The binder covers a largely hydrophobic patch of strands, and the polar loops around it, on a YetF domain-containing protein from Clostridium. All structures and outcomes here are computational predictions of the interface, not measurements. The binder is an antibody Fv, numbered sequentially along each chain.

Target sequence: MPIIYVLDGHVNKNALTTSGKNKYWIEHELKKHHINSIKDVLIAMIDTQGQFVYQLYDKNEKEKGAKK

Starting binder: VH: QVQLVQSGGEVKKPGASVKVSCKASGYSFRLHYISWVRQAPGQGLEWMGWINPSSGKTNYEQKFQGRVTMTTDTSTGTAYMELRSLTSDDTAVYYCARALTAPEIGYPLDFLIVWGQGTTVTVSS VL: DIQLTQSPDSLAVSLGERATINCKSSQSLFDSKEKVNYLAWYQQKPGQPPKLLIYWASQRYSGVPDRFSGSGSGTDFTLTISSLQAEDVAVYYCQQYLQDPYTFGGGTKVDIK

Predicted complex (target, then binder):
Amino acid sequence: MPIIYVLDGHVNKNALTTSGKNKYWIEHELKKHHINSIKDVLIAMIDTQGQFVYQLYDKNEKEKGAKK
Amino acid sequence: QVQLVQSGGEVKKPGASVKVSCKASGYSFRLHYISWVRQAPGQGLEWMGWINPSSGKTNYEQKFQGRVTMTTDTSTGTAYMELRSLTSDDTAVYYCARALTAPEIGYPLDFLIVWGQGTTVTVSS
Amino acid sequence: DIQLTQSPDSLAVSLGERATINCKSSQSLFDSKEKVNYLAWYQQKPGQPPKLLIYWASQRYSGVPDRFSGSGSGTDFTLTISSLQAEDVAVYYCQQYLQDPYTFGGGTKVDIK
Repeated sequence: MPIIYVLDGHVNKNALTTSGKNKYWIEHELKKHHINSIKDVLIAMIDTQGQFVYQLYDKNEKEKGAKK
Repeated sequence: QVQLVQSGGEVKKPGASVKVSCKASGYSFRLHYISWVRQAPGQGLEWMGWINPSSGKTNYEQKFQGRVTMTTDTSTGTAYMELRSLTSDDTAVYYCARALTAPEIGYPLDFLIVWGQGTTVTVSS
Repeated sequence: DIQLTQSPDSLAVSLGERATINCKSSQSLFDSKEKVNYLAWYQQKPGQPPKLLIYWASQRYSGVPDRFSGSGSGTDFTLTISSLQAEDVAVYYCQQYLQDPYTFGGGTKVDIK
């Protein structure tokens, strides 16, 4: 089951608690990817295959849009 | 903080048009779809369509195709919904709402996270 | 189009008791590849816009109290309020986002008995 831990720049504390994790775990995972501020994170999650995946608010991504 | 603020309520006569605005703040406006949802008095929610602000691409529910136009002004971070040829059946509260768009994630995120406060449109003769 | 049928249309529940709301979809909402259901639940209080409670059928959105839980898969889904509070008086809607047009259930009004 995939789990979203950060959404729209905010930590989902329910997701941390339910999965037996804490704020230090999510901060550590983000630091592995050179991410130092949760407010810069659009989404961060564990996918169906157990991989940590994320997308940032890119200050330069104002030029990009959704492809849907 | 992410916020959607809509224009004020309007009273219209049958046959007129209405254009509702939705000003976004607190996020990269071009990156995320805006959906429009309406609610007639005492009724449930009805999805009208979405717009991709970066491309201008839209997808309208068939019931509204030909009567609705959704646009954006990226310089002001504002979405617009115009509904033409109004009838009393169009009396409703109109909401804009933002879904998260994250193409690199590959997961469906089209649930509606942030909603505007609603705009009441009354159509009466 | 995918139809969502909610039941009951309304229910009255004593404070602290369990409230159960059902949503049935005319088509499966399950994605076997991503292992998620494209179903969300919203709460709407009078004079307010809807507020997201649950996504992927069972995941609570940030800040939603743990007395709210979602369950089900495929075509049959349930929203449960384990211990009803006064502030939970509202209309609750399910919504599918599997395919356009996105559709909502007809709503379930929850009141205190």

At the start, heavy-chain CDR3 lies across target Leu7, Leu42, Ile43 and Met45, while light-chain CDR2 meets the target's N-terminal stretch as far as Asn14.

Round 1 pairs heavy-chain L31N with light-chain E34N, and the prediction is stabilizing for binding. Heavy-chain Asn31 still rests against target Glu61, plausibly a better neighbour for an amide than for leucine. Light-chain position 34 loses its backbone hydrogen bond to target Thr48. Both mutations enter the baseline, their separate effects unknown.

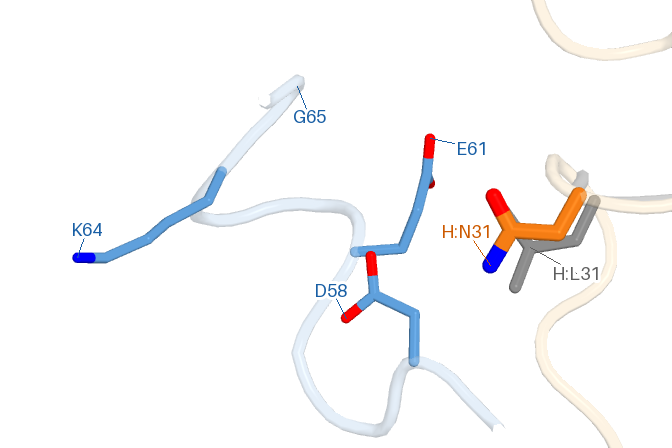
Heavy-chain L31N, old side chain gray and new one orange, with target Asp58, Glu61, Lys64 and Gly65 in blue. Throughout, dashed lines are the polar contacts of just the one model drawn; some don't hold up in repeat predictions, and the text doesn't count them.

Carrying heavy-chain R30I, R98T and Y107T with light-chain Y55F, the round 2 binder is expected to attach less firmly. The arginines' salt bridges to target Glu61 and Asp8 disappear, as do heavy-chain Tyr107's hydrogen bonds to target Thr48 and packing on Pro2, Met45 and Asp47. Light-chain Phe55 keeps target Ile4 but loses Leu7. Any of these losses could contribute.

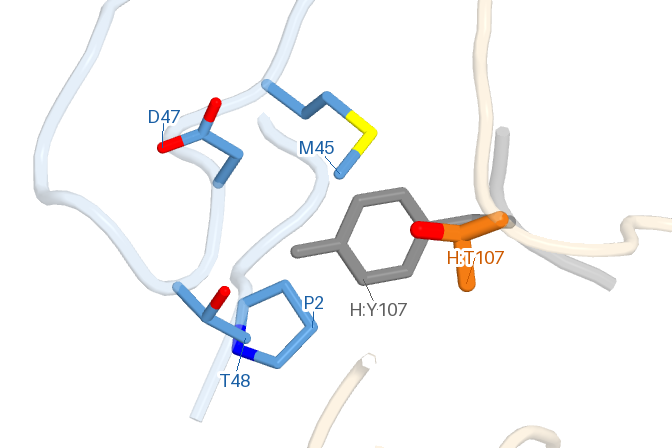
Heavy-chain Y107T with target Pro2, Met45, Asp47 and Thr48.

Round 3 modifies the binder through heavy-chain L100V and light-chain Y55R, and predicted affinity falls sharply. The shorter valine gives up leucine's packing on target Leu7, Leu42 and Ile43. The arginine trades contact with target Ile4 and Leu7 for a salt bridge to Asp8, and the binder docks differently. The new charge pair apparently cannot replace the hydrophobic contacts.

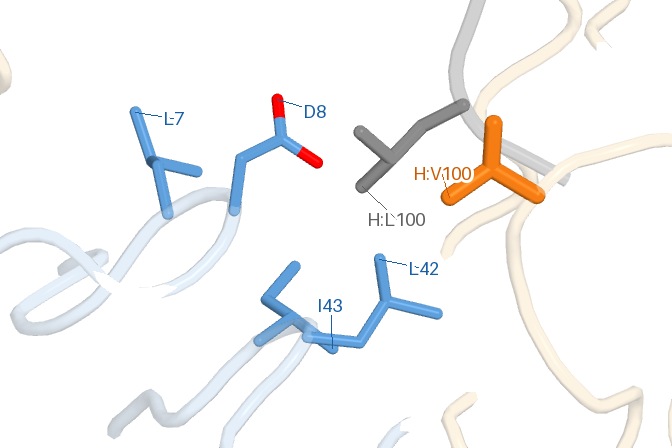
Heavy-chain L100V with target Leu7, Asp8, Leu42 and Ile43.

In round 4, light-chain Y55G seems to diminish computed affinity. Glycine leaves nothing at this framework position to cover target Ile4 and Leu7, suggesting that the ring's packing matters.

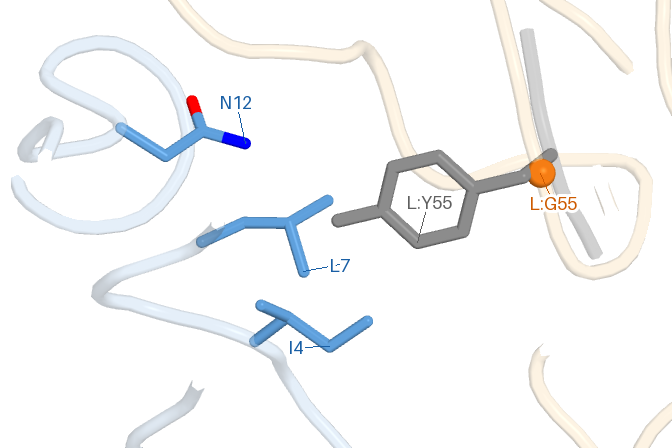
Light-chain Y55G with target Ile4, Leu7 and Asn12.

Round 5 combines heavy-chain N31D, N52K and E104K, with a neutral predicted effect on binding. The aspartate sits near the like-charged target Asp58, heavy-chain Lys104 loses a backbone hydrogen bond to target Gln55, and position 52 stays off the interface. These apparent drawbacks produce no clear net cost, and the baseline stands.

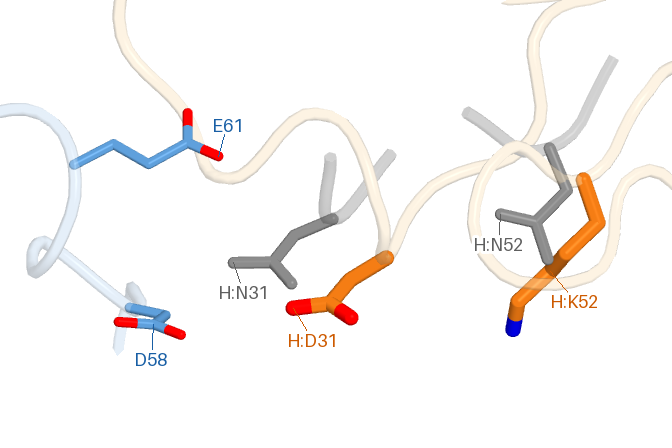
Heavy-chain N31D and N52K with target Asp58 and Glu61.

With heavy-chain R30N, P103Y and Y107H plus light-chain N34W, the round 6 binder is predicted to hold far less firmly. The salt bridge to target Glu61 goes, and histidine only grazes target Met45, losing the tyrosine's hydrogen bonds to Thr48. New packing by heavy-chain Tyr103 on target Ala66 and Lys67, and by the tryptophan on Met45, evidently does not compensate.

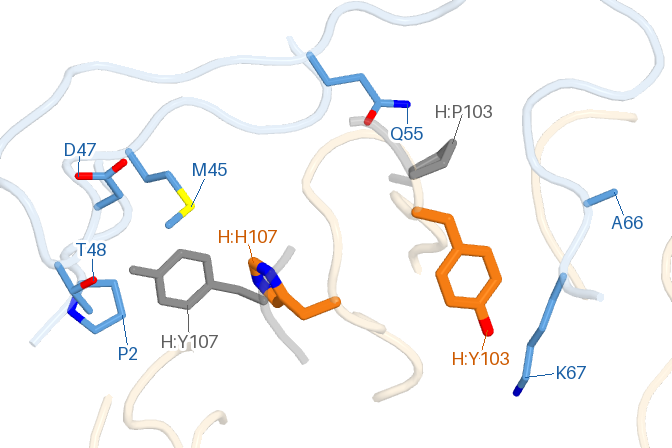
Heavy-chain Y107H and P103Y with target Pro2, Met45, Thr48, Gln55, Ala66 and Lys67.

Round 7 introduces light-chain Y61L, and modelled affinity holds steady. Leucine only brushes target Leu7, where tyrosine packs, so this ring appears dispensable. The mutation is not kept.

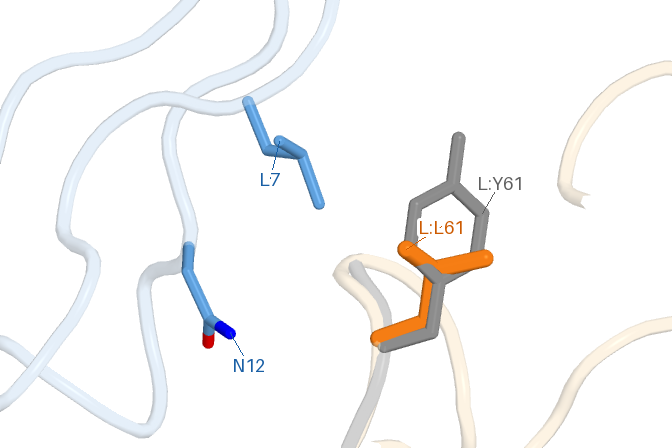
Light-chain Y61L with target Leu7 and Asn12.

In round 8, heavy-chain H32K, P103G, L109W and F111Y seem to diminish predicted affinity greatly. In the baseline, heavy-chain His32, Leu109 and Phe111 lie against target Leu42, Ile43 and Leu7, respectively. Added charge and bulk may fit this hydrophobic surface poorly, but the variant cannot be placed reliably, so its contacts offer no explanation.

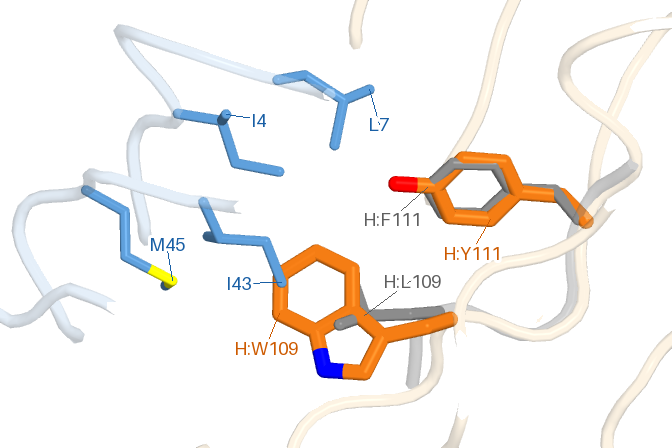
Heavy-chain L109W and F111Y with target Ile4, Leu7, Ile43 and Met45.

Round 9 tests light-chain R60L, which is computed to stabilize binding. The backbone hydrogen bond to target Asn12 persists, and leucine adds packing against Asn14, a likely source of the gain. This becomes the baseline.

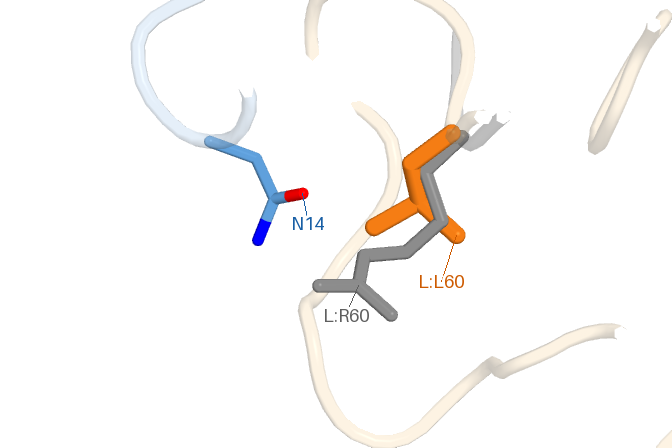
Light-chain R60L with target Asn14.

Carrying heavy-chain S28G and E104K with light-chain Y61H, the round 10 binder is expected to attach more firmly. Glycine gives up a hydrogen bond to target Glu61, and histidine loosens contact with Leu7. Lysine packs against target Gln55 and makes a backbone hydrogen bond to it, where the baseline glutamate only grazes. Because E104K shows the opposite contact change in round 5, the cause is uncertain. All three mutations are kept.

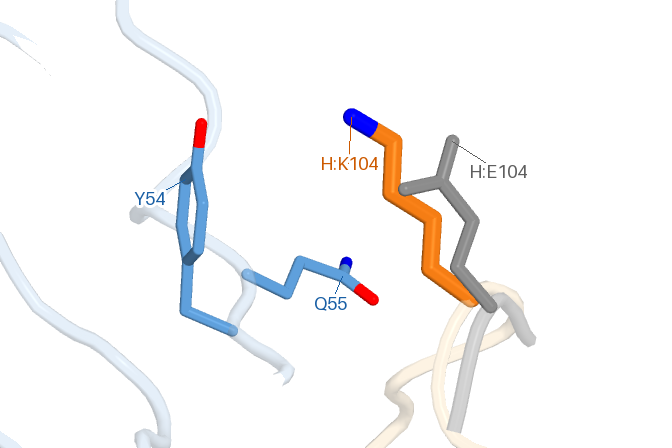
Heavy-chain E104K with target Tyr54 and Gln55.

Round 11 alters the binder through heavy-chain A99S, and predicted affinity is about level. Neither side chain makes lasting contact with the target, and the baseline stays.

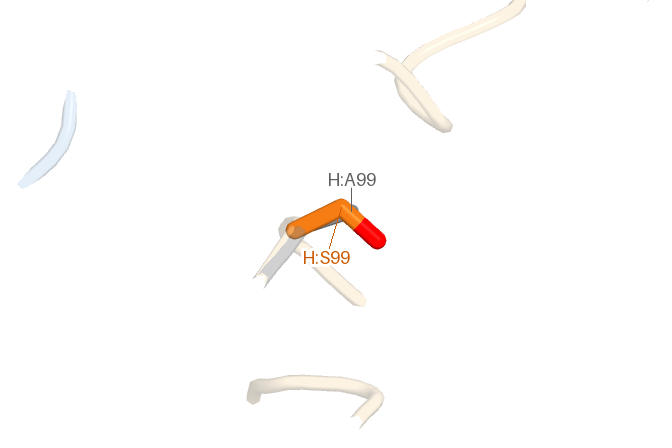
Heavy-chain A99S, with no target residue close enough to draw.

In round 12, heavy-chain R30E and N31F seem to leave computed affinity intact. Glutamate loses arginine's hold on target Glu61. Phenylalanine exchanges contacts with target Leu42 and Tyr57, and a hydrogen bond to the Asp58 backbone, for packing along Asp58 to Glu61. Gains and losses may cancel, and neither mutation is kept.

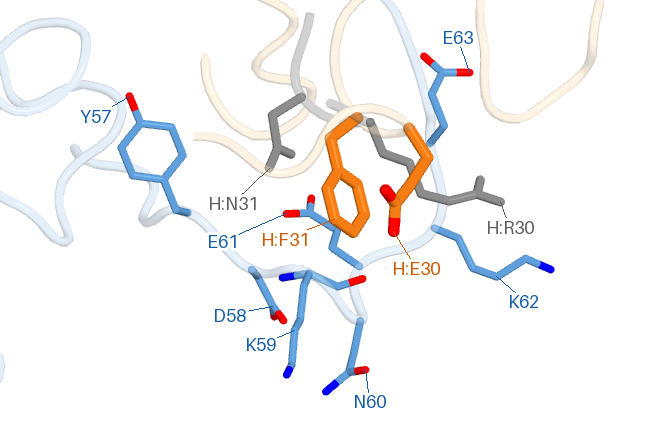
Heavy-chain N31F and R30E with target Tyr57 through Glu63.

Round 13 brings heavy-chain F29W, N31D, R98N and L100G, and the prediction is destabilizing. The aspartate stays on target Leu42 and Tyr57 but lacks the hydrogen bond to Asp58. The other three positions disengage, losing a backbone hydrogen bond to target Glu61, the Asp8 salt bridge, and packing on Leu7, Asp8 and Leu42. Uncovering that hydrophobic surface plausibly contributes.

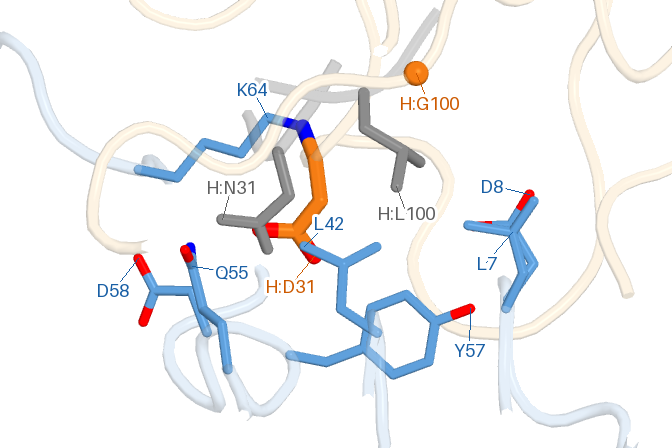
Heavy-chain N31D and L100G with target Leu7, Asp8, Leu42, Tyr57 and Asp58.

With heavy-chain R98N and A102E plus light-chain L60S and S62H, the round 14 binder is predicted to attach about as firmly as the baseline, which stands. The salt bridge to target Asp8 is lost, but heavy-chain His32 gains a hydrogen bond there, perhaps compensating. The glutamate makes no stable contact, serine retains the backbone bond to target Asn12, and light-chain His62 reaches target His10.

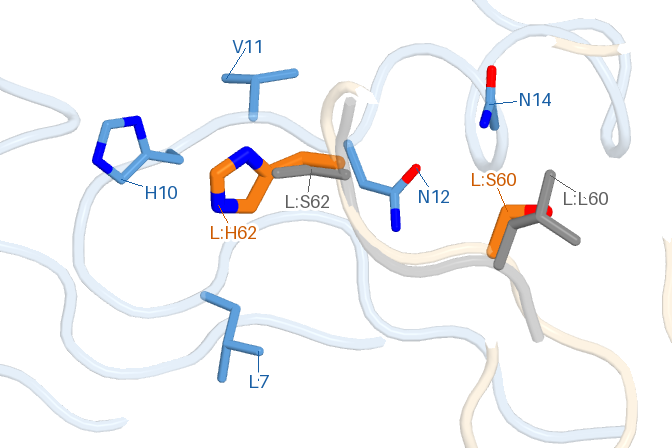
Light-chain S62H and L60S with target His10, Val11, Asn12 and Asn14.

Round 15 introduces heavy-chain A99S and T101D with light-chain F30Y and D100T, and modelled affinity rises. Their own contacts do not explain this: heavy-chain position 101 still just brushes target Leu42 and Gln55, and the others remain unengaged. The effect may be indirect, since heavy-chain His32 now packs and hydrogen-bonds with target Asp8, and light-chain His61 gains a backbone hydrogen bond to target Asn14. All four join the baseline.

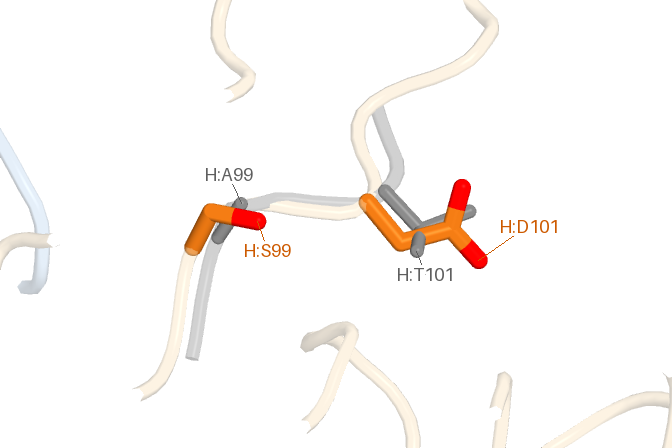
Heavy-chain T101D and A99S, with no target residue near enough to draw.

In round 16, heavy-chain N31G and I113D with light-chain S62D seem to diminish predicted affinity severely. Glycine forfeits the hydrogen bonds to target Asp58, and heavy-chain Asp113 puts a charge where isoleucine packs against target Leu7. These losses probably outweigh light-chain Asp62's new hydrogen bond to the target's Asn14 backbone.

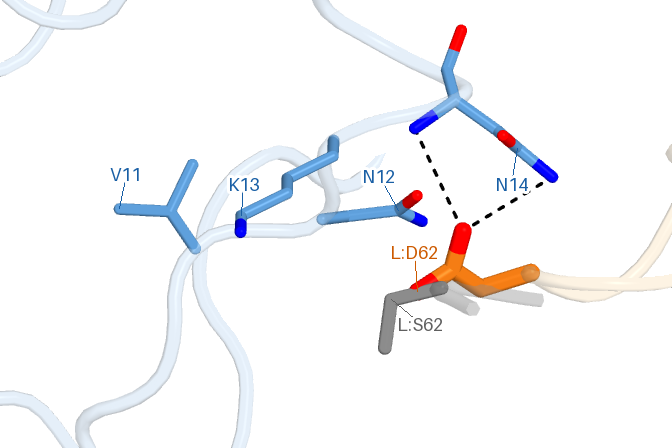
Light-chain S62D with target Val11, Asn12, Lys13 and Asn14.

Round 17 combines heavy-chain N31L and H32L with light-chain L60R, and is computed to destabilize binding. The leucines cannot supply the side-chain hydrogen bonds to target Asp58 and Asp8, which likely costs affinity in the model. Arginine loses the packing on target Asn14, mirroring round 9.

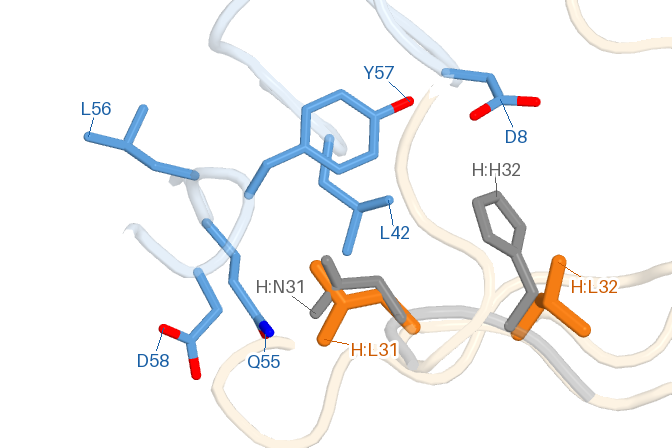
Heavy-chain N31L and H32L with target Asp8, Leu42, Tyr57 and Asp58.

The best design comes from round 15 and is predicted to bind far better than the start, with a confidently modelled interface. It carries heavy-chain S28G, L31N, A99S, T101D and E104K, and light-chain F30Y, E34N, R60L, Y61H and D100T.

Final binder: VH: QVQLVQSGGEVKKPGASVKVSCKASGYGFRNHYISWVRQAPGQGLEWMGWINPSSGKTNYEQKFQGRVTMTTDTSTGTAYMELRSLTSDDTAVYYCARSLDAPKIGYPLDFLIVWGQGTTVTVSS VL: DIQLTQSPDSLAVSLGERATINCKSSQSLYDSKNKVNYLAWYQQKPGQPPKLLIYWASQLHSGVPDRFSGSGSGTDFTLTISSLQAEDVAVYYCQQYLQTPYTFGGGTKVDIK

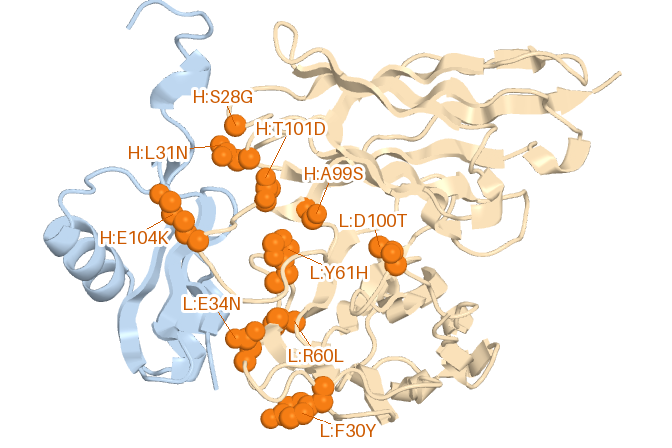
The final complex, with the target pale blue, the binder pale orange and side chains that differ from the start as orange spheres.

The predictions favor hydrophobic cover over target Ile4, Leu7, Leu42 and Ile43, supplied by heavy-chain Leu100, Ile105, Leu109, Phe111 and Ile113 and light-chain Tyr55 and Trp56. Beside it, they favor heavy-chain Tyr107, which both packs on target Pro2 and Met45 and hydrogen-bonds to Thr48, and light-chain Leu60 against target Asn14. The acidic rim appears to suit hydrogen-bond donors: heavy-chain Asn31 for target Asp58, and heavy-chain His32 or Arg98 for target Asp8. Among these binder positions, only light-chain 55 and 60 are isolated by single mutations; the rest are inferred from contacts and combined changes. The predictions disfavor shrinking or charging the central hydrophobic side chains, replacing heavy-chain Tyr107 with smaller residues, and removing rim hydrogen bonds without providing other contacts.